Biochemist: The target is MPT-synthase sulfurylase (ISS) from Blastocystis, possibly a single domain of it: MPTTISEELLQKMRQYATSFTKDLPPENVIHCEELWKLMSESEEYILLVDTRSDEEINVSRITGAISYSEYLERLDNENFPFVKTICYSTIGGRSCNVVKELIKKGVNAYSLEGGLIEWCNSEHGDLVDSKGNPTHLVHVFNPDYRPLFNSSYVCVY

The starting design is a 65-residue minibinder: QKSFNFTEEQLIKLFDLFAKFKEEYPEYFEDGEISIFELLSALDNPDFEDFNDEIKDFRKSILNN

Where does it sit?

Structural biologist: Its first helix lies along the target helix bearing Leu9, Lys12, Met13, Tyr16 and Phe20. The binder's N-terminal loop runs past target Pro143 and Asp144, while the loop after its first helix reaches target Arg94 and Asn97. All structures and effects here come from computation, not experiment.

Biochemist: Round one combines Asn5Pro, Ile12Lys and Phe29Met. What happens?

Structural biologist: In the binder, Asn5 makes a backbone hydrogen bond to target Asp144, and helical Ile12 rests against target Glu8, Leu9 and Lys12. Loop residue Phe29 covers target Tyr16 and Phe20, its backbone bonding to Asn97. The swaps bring a large predicted loss. The variant cannot be placed reliably, so neither a particular contact nor a single swap can be blamed.

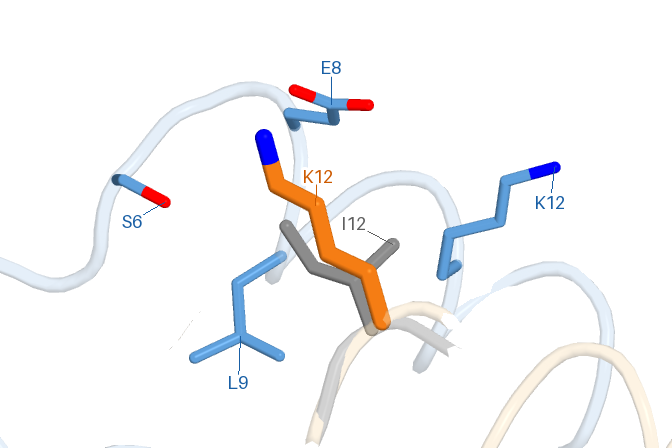
Ile12Lys overlaid on the earlier pose, with the old side chain gray, the new one orange, and target Ser6, Glu8, Leu9 and Lys12 blue. Each close-up shows one of several predicted models, with close polar atoms joined by dashes; some don't hold up in repeat predictions, and the text doesn't count them.

Biochemist: What about Phe29Val alone, replacing the ring against target Tyr16 and Phe20?

Structural biologist: It is strongly disfavored by the calculation. Valine finds no lasting partner, and the loop's contacts shift: binder Asp31 replaces Glu30 in bonding to target Asn97, and binder Glu33 loses its salt bridge to target Arg94. Valine is probably too short to anchor the loop on those aromatic rings.

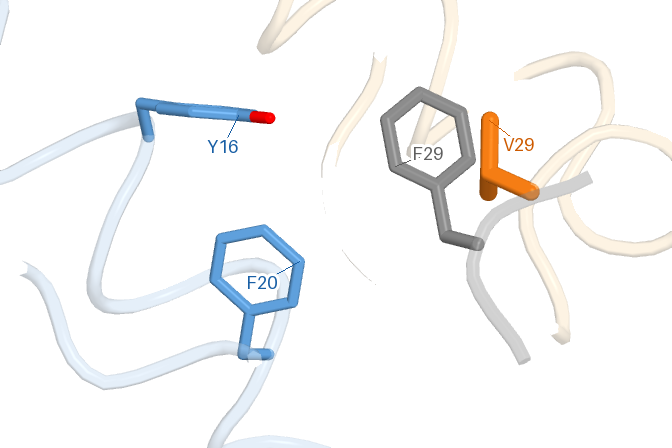
Phe29Val beside target Tyr16 and Phe20.

Biochemist: And Ile12Arg, where the binder meets target Glu8, Leu9 and Lys12?

Structural biologist: That is predicted to be severely damaging, and again no dependable placement emerges. Arginine may spoil the nonpolar fit against target Leu9 while bringing positive charge near Lys12. The earlier lysine could have had the same difficulty.

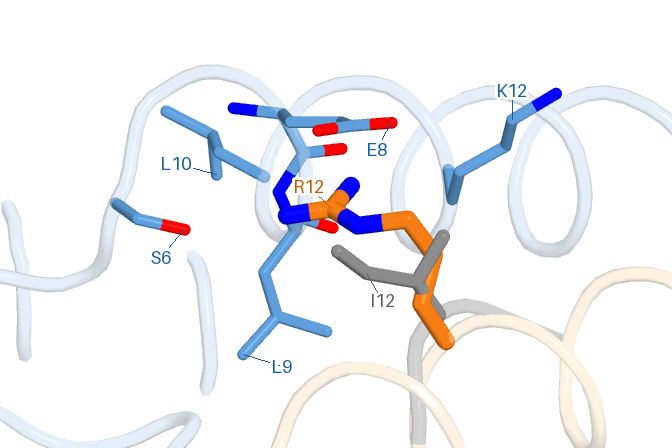
Ile12Arg overlaid on the earlier pose, near target Glu8, Leu9 and Lys12.

Biochemist: Round four has Phe15Leu, Glu30Asp and Gly32Arg. What do those positions do?

Structural biologist: Binder Phe15 projects from the first helix among target Leu9, Lys12, Met13, Tyr16, Ile91, Tyr145 and Leu148. In the binder loop, Glu30 bonds through its backbone to target Asn97, and Gly32 grazes target Phe20, Gly93, Arg94 and Asn97. The predicted effect is strongly negative. Leucine retains only target Lys12, Met13 and Tyr16, aspartate has no stable contact, and arginine merely brushes Phe20. Binder Lys22 also loses its bond to the backbone of target Ser19. Replacing glycine might distort the loop, but the effects cannot be separated here.

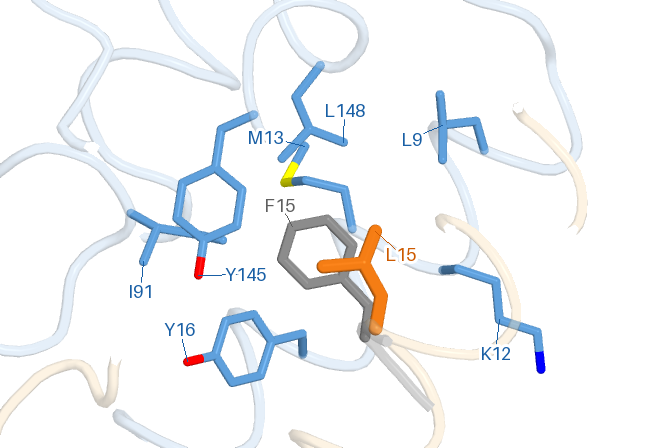
Phe15Leu among target Leu9, Lys12, Met13, Tyr16, Ile91, Tyr145 and Leu148.

Biochemist: How does Ile12Val fare against target Glu8, Leu9 and Lys12?

Structural biologist: It is predicted to be tolerated without benefit, so the starting design remains the current lead. Valine keeps those contacts, and binder Glu33 adds a hydrogen bond to the backbone of target Arg94. A smaller branched, nonpolar side chain apparently suffices.

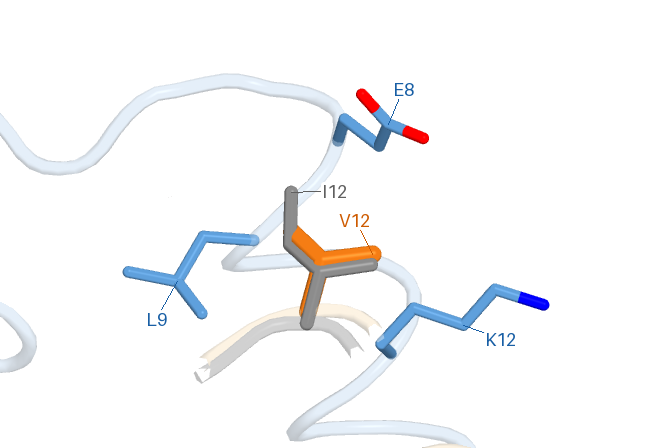
Ile12Val against target Glu8, Leu9 and Lys12.

Biochemist: Round six is Phe6Leu, in the N-terminal loop. What does that ring touch?

Structural biologist: It leans on target Asp144. The swap gives a predicted gain and becomes the current lead. Leucine keeps that contact and adds a backbone hydrogen bond to the same aspartate, although binder Phe4 stops packing there. Binder Glu33 trades its salt bridge with target Arg94 for a hydrogen bond to Tyr145. The smaller side chain may let the backbone approach the aspartate more favorably.

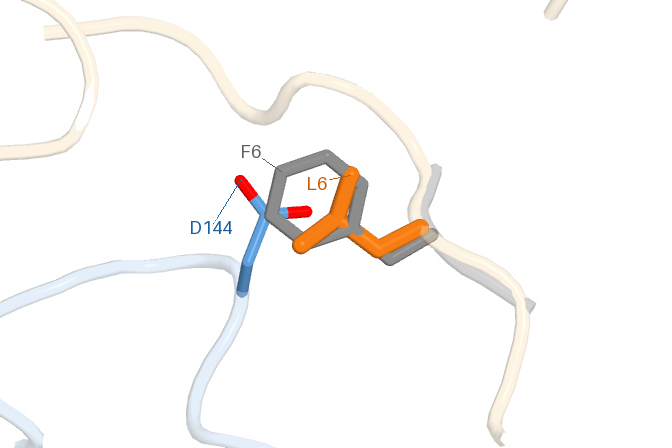
Phe6Leu next to target Asp144.

Biochemist: What about Gln1Glu, where the binder's tip rests on target Pro143?

Structural biologist: The predicted effect is neutral, and the swap is not kept. Glutamate only skims target Pro143 and Tyr157, suggesting that this terminal contact contributes little.

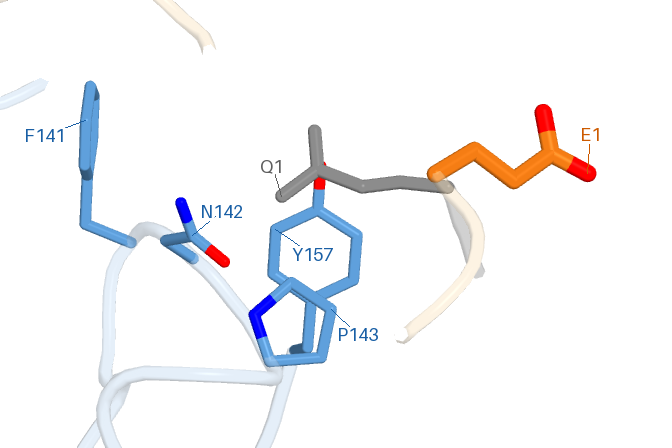
Gln1Glu near target Phe141, Asn142, Pro143 and Tyr157.

Biochemist: Phe18Ile changes a first-helix residue lying against target Tyr16. How does it do?

Structural biologist: It is predicted to destabilize the complex. Isoleucine still meets that tyrosine, but binder Ala19 no longer does, and binder Glu33 switches from target Tyr145 back to Arg94. Branching close to the backbone may alter how the helix sits.

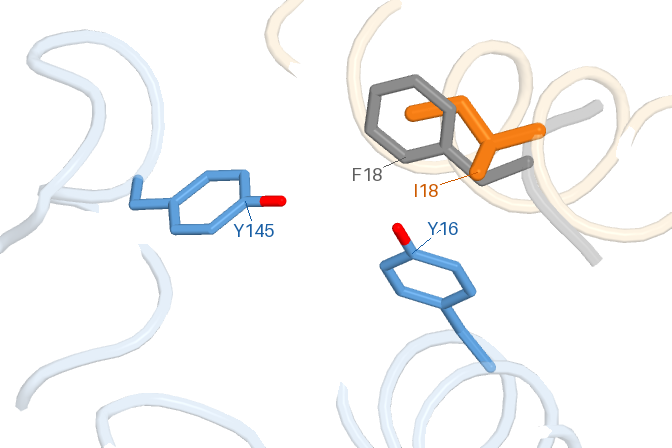
Phe18Ile with target Tyr16 and Tyr145.

Biochemist: Round nine brings Phe4Tyr, Phe18Leu and Ser35Thr. What follows?

Structural biologist: Binder Phe4 makes a backbone bond to target Asp144, binder Phe18 contacts target Tyr16, and the binder's loop residue Ser35 has no regular partner. The combination is predicted to be advantageous, and all three enter the current lead. Their own contacts are unchanged, but binder Leu11 picks up target Tyr145, binder Phe15 engages target Ile91, and binder Glu33 moves its hydrogen bond from target Tyr145 to the backbone of Arg94. Leucine may suit the helix better than isoleucine, though no swap earns individual credit.

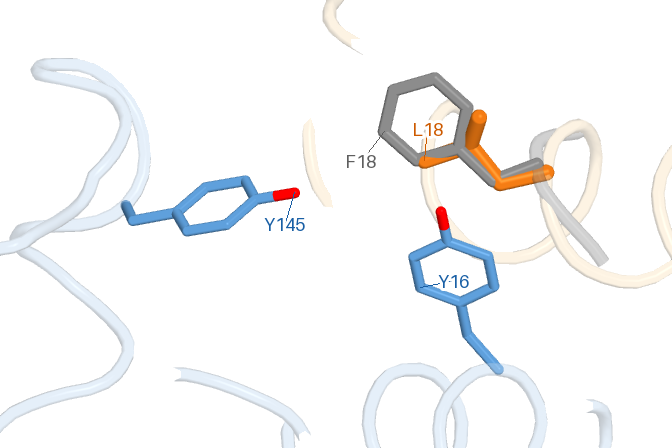
Phe18Leu with target Tyr16 and Tyr145.

Biochemist: What comes of Asn5Gly, Ile34Val and Ile36Val together?

Structural biologist: Target Asp144 bonds to the backbone of binder Asn5 and supports binder Ile36, in the second helix. Binder Ile34, in the loop, just reaches target Tyr16. The result is a predicted loss. Glycine preserves the bond and Val34 the faint contact, but Val36 only grazes target Asn142 and Asp144. Binder Thr35 gains target Phe141, while binder Glu33 leaves target Tyr16. Thinner packing or a looser backbone could be responsible.

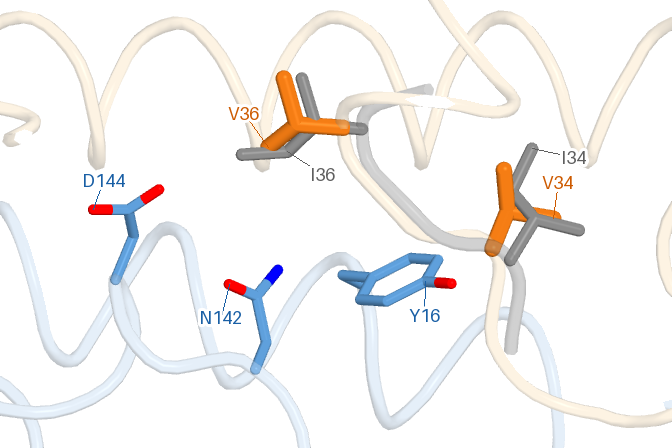
Ile36Val and Ile34Val with target Tyr16, Asn142 and Asp144.

Biochemist: And Leu18Gln, again opposite target Tyr16?

Structural biologist: The calculation disfavors it. Glutamine still touches the ring, so the contacts do not explain the difference. Plausibly, a polar amide covers an aromatic surface less favorably than leucine does.

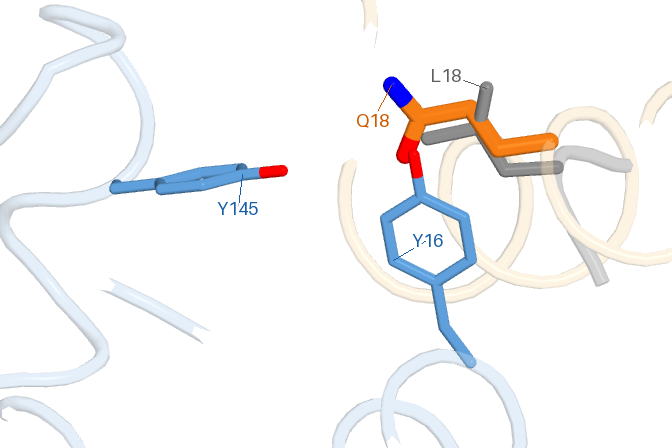
Leu18Gln with target Tyr16 and Tyr145.

Biochemist: Round twelve takes Phe15Leu alone. What happens in that pocket?

Structural biologist: The ring still touches target Leu9, Lys12, Met13, Tyr16, Ile91, Tyr145 and Leu148. Replacing it is predicted to stabilize the complex, and this becomes the current lead. Leucine contacts just target Lys12, Met13 and Leu148. Binder Ile36 gains target Asn142, while binder Glu33 loses target Tyr16. Perhaps less bulk lets the binder settle better. This points suspicion for round four toward the loop swaps, although the surrounding sequence has also changed since then.

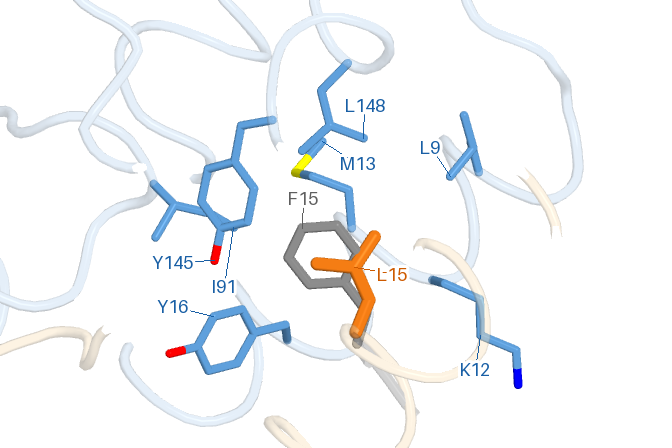
Phe15Leu among target Leu9, Lys12, Met13, Tyr16, Ile91, Tyr145 and Leu148.

Biochemist: What about Asp31Gly, at a loop position lightly touching target Arg94 and Asn97?

Structural biologist: There is essentially no predicted change, so aspartate stays. Glycine makes the same glancing contacts, which suggests that the charge adds little despite the nearby arginine.

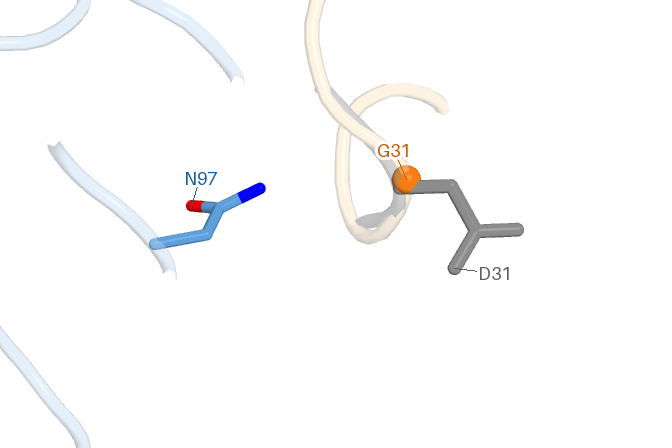
Asp31Gly near target Asn97.

Biochemist: Where does Phe58Leu fall?

Structural biologist: In the binder's third helix, with no persistent target contact. It is predicted to be tolerated, leaving the current lead unchanged. Leucine also stays off the interface, and binder Ser3 stops packing against target Pro143 at no apparent cost.

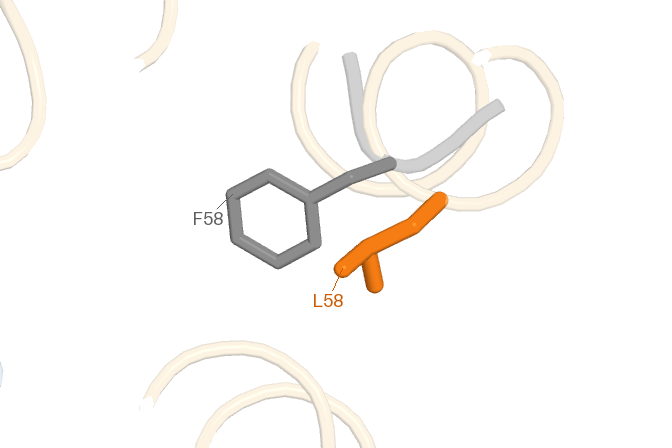
Phe58Leu, with no target residue close enough to draw.

Biochemist: Suppose Asn5Gly, Ile34Pro and Phe58Leu come together?

Structural biologist: Binder Asn5 has its backbone bond to target Asp144, binder Ile34 skims target Tyr16 and Phe141, and binder Phe58 lies outside the site. The predicted effect is negative. Glycine keeps the bond, while proline and leucine have no firm partners. Binder Glu33 gains hydrogen bonds to target Tyr16 and Tyr145, but loses Ile91 and both its hydrogen bond and salt bridge to Arg94. Proline may redirect the loop. However, Asn5Gly also appears in the disfavored round ten, so added flexibility could contribute.

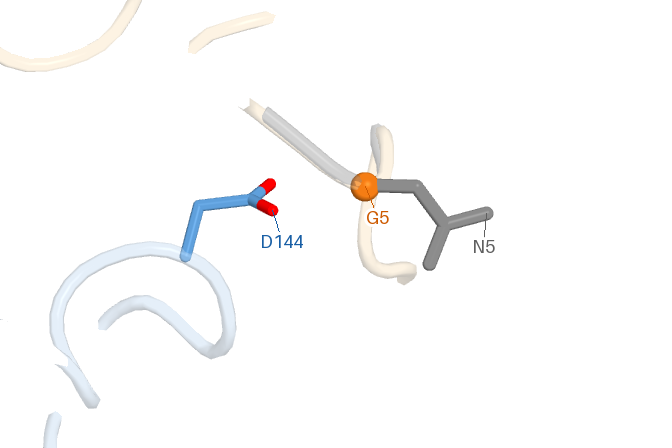
Asn5Gly beside target Asp144.

Biochemist: And Phe21Met, at a first-helix position without a consistent target partner?

Structural biologist: It is neither favored nor disfavored by the calculation, and is not carried forward. Methionine likewise makes no lasting contact, probably explaining the indifference. Elsewhere, binder Glu33 regains target Tyr16 and binder Ile36 loses target Asn142.

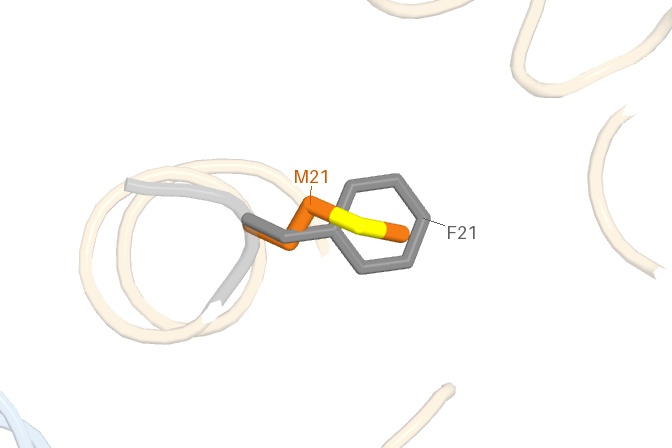
Phe21Met, with no target residue near enough to show.

Biochemist: Which design is best overall?

Structural biologist: The one from round twelve, carrying Phe4Tyr, Phe6Leu, Phe15Leu, Phe18Leu and Ser35Thr. It shows a large predicted gain over the start, with a confidently modelled interface.

Its sequence is: QKSYNLTEEQLIKLLDLLAKFKEEYPEYFEDGEITIFELLSALDNPDFEDFNDEIKDFRKSILNN

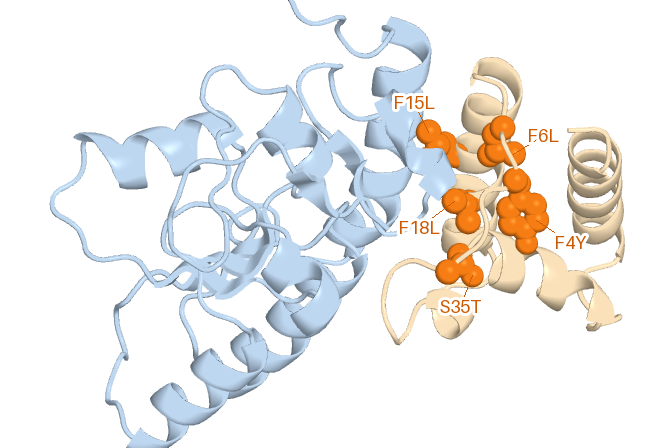
The final complex, with the target pale blue, the binder pale orange and side chains that differ from the start as orange spheres.

Biochemist: So what does this target want from a binder?

Structural biologist: The predictions favor a helix with an aliphatic face. Binder Leu11 and Leu15 cover the patch formed by target Leu9, Met13 and Leu148, isoleucine or valine suits position 12, and binder Leu18 meets target Tyr16. Alongside, binder Asp16, Lys22 and Glu23 form salt bridges with target Lys12, Asp23 and Lys22, respectively, though no swap tests them.

On one flank, they favor backbone bonds from binder positions 4 to 6 to target Asp144, with leucine at 6 and binder Ile36 packed nearby. On the other, they favor binder Phe29 against target Tyr16 and Phe20, with binder Glu33 reaching target Arg94.

They argue against positive charge at binder position 12, isoleucine or glutamine at 18, and a small side chain at 29. Glycine at 5, arginine at 32 and proline at 34 are suspect only from combined swaps. At positions 6 and 15, the predictions prefer leucine to phenylalanine, so fit appears to matter more than bulk.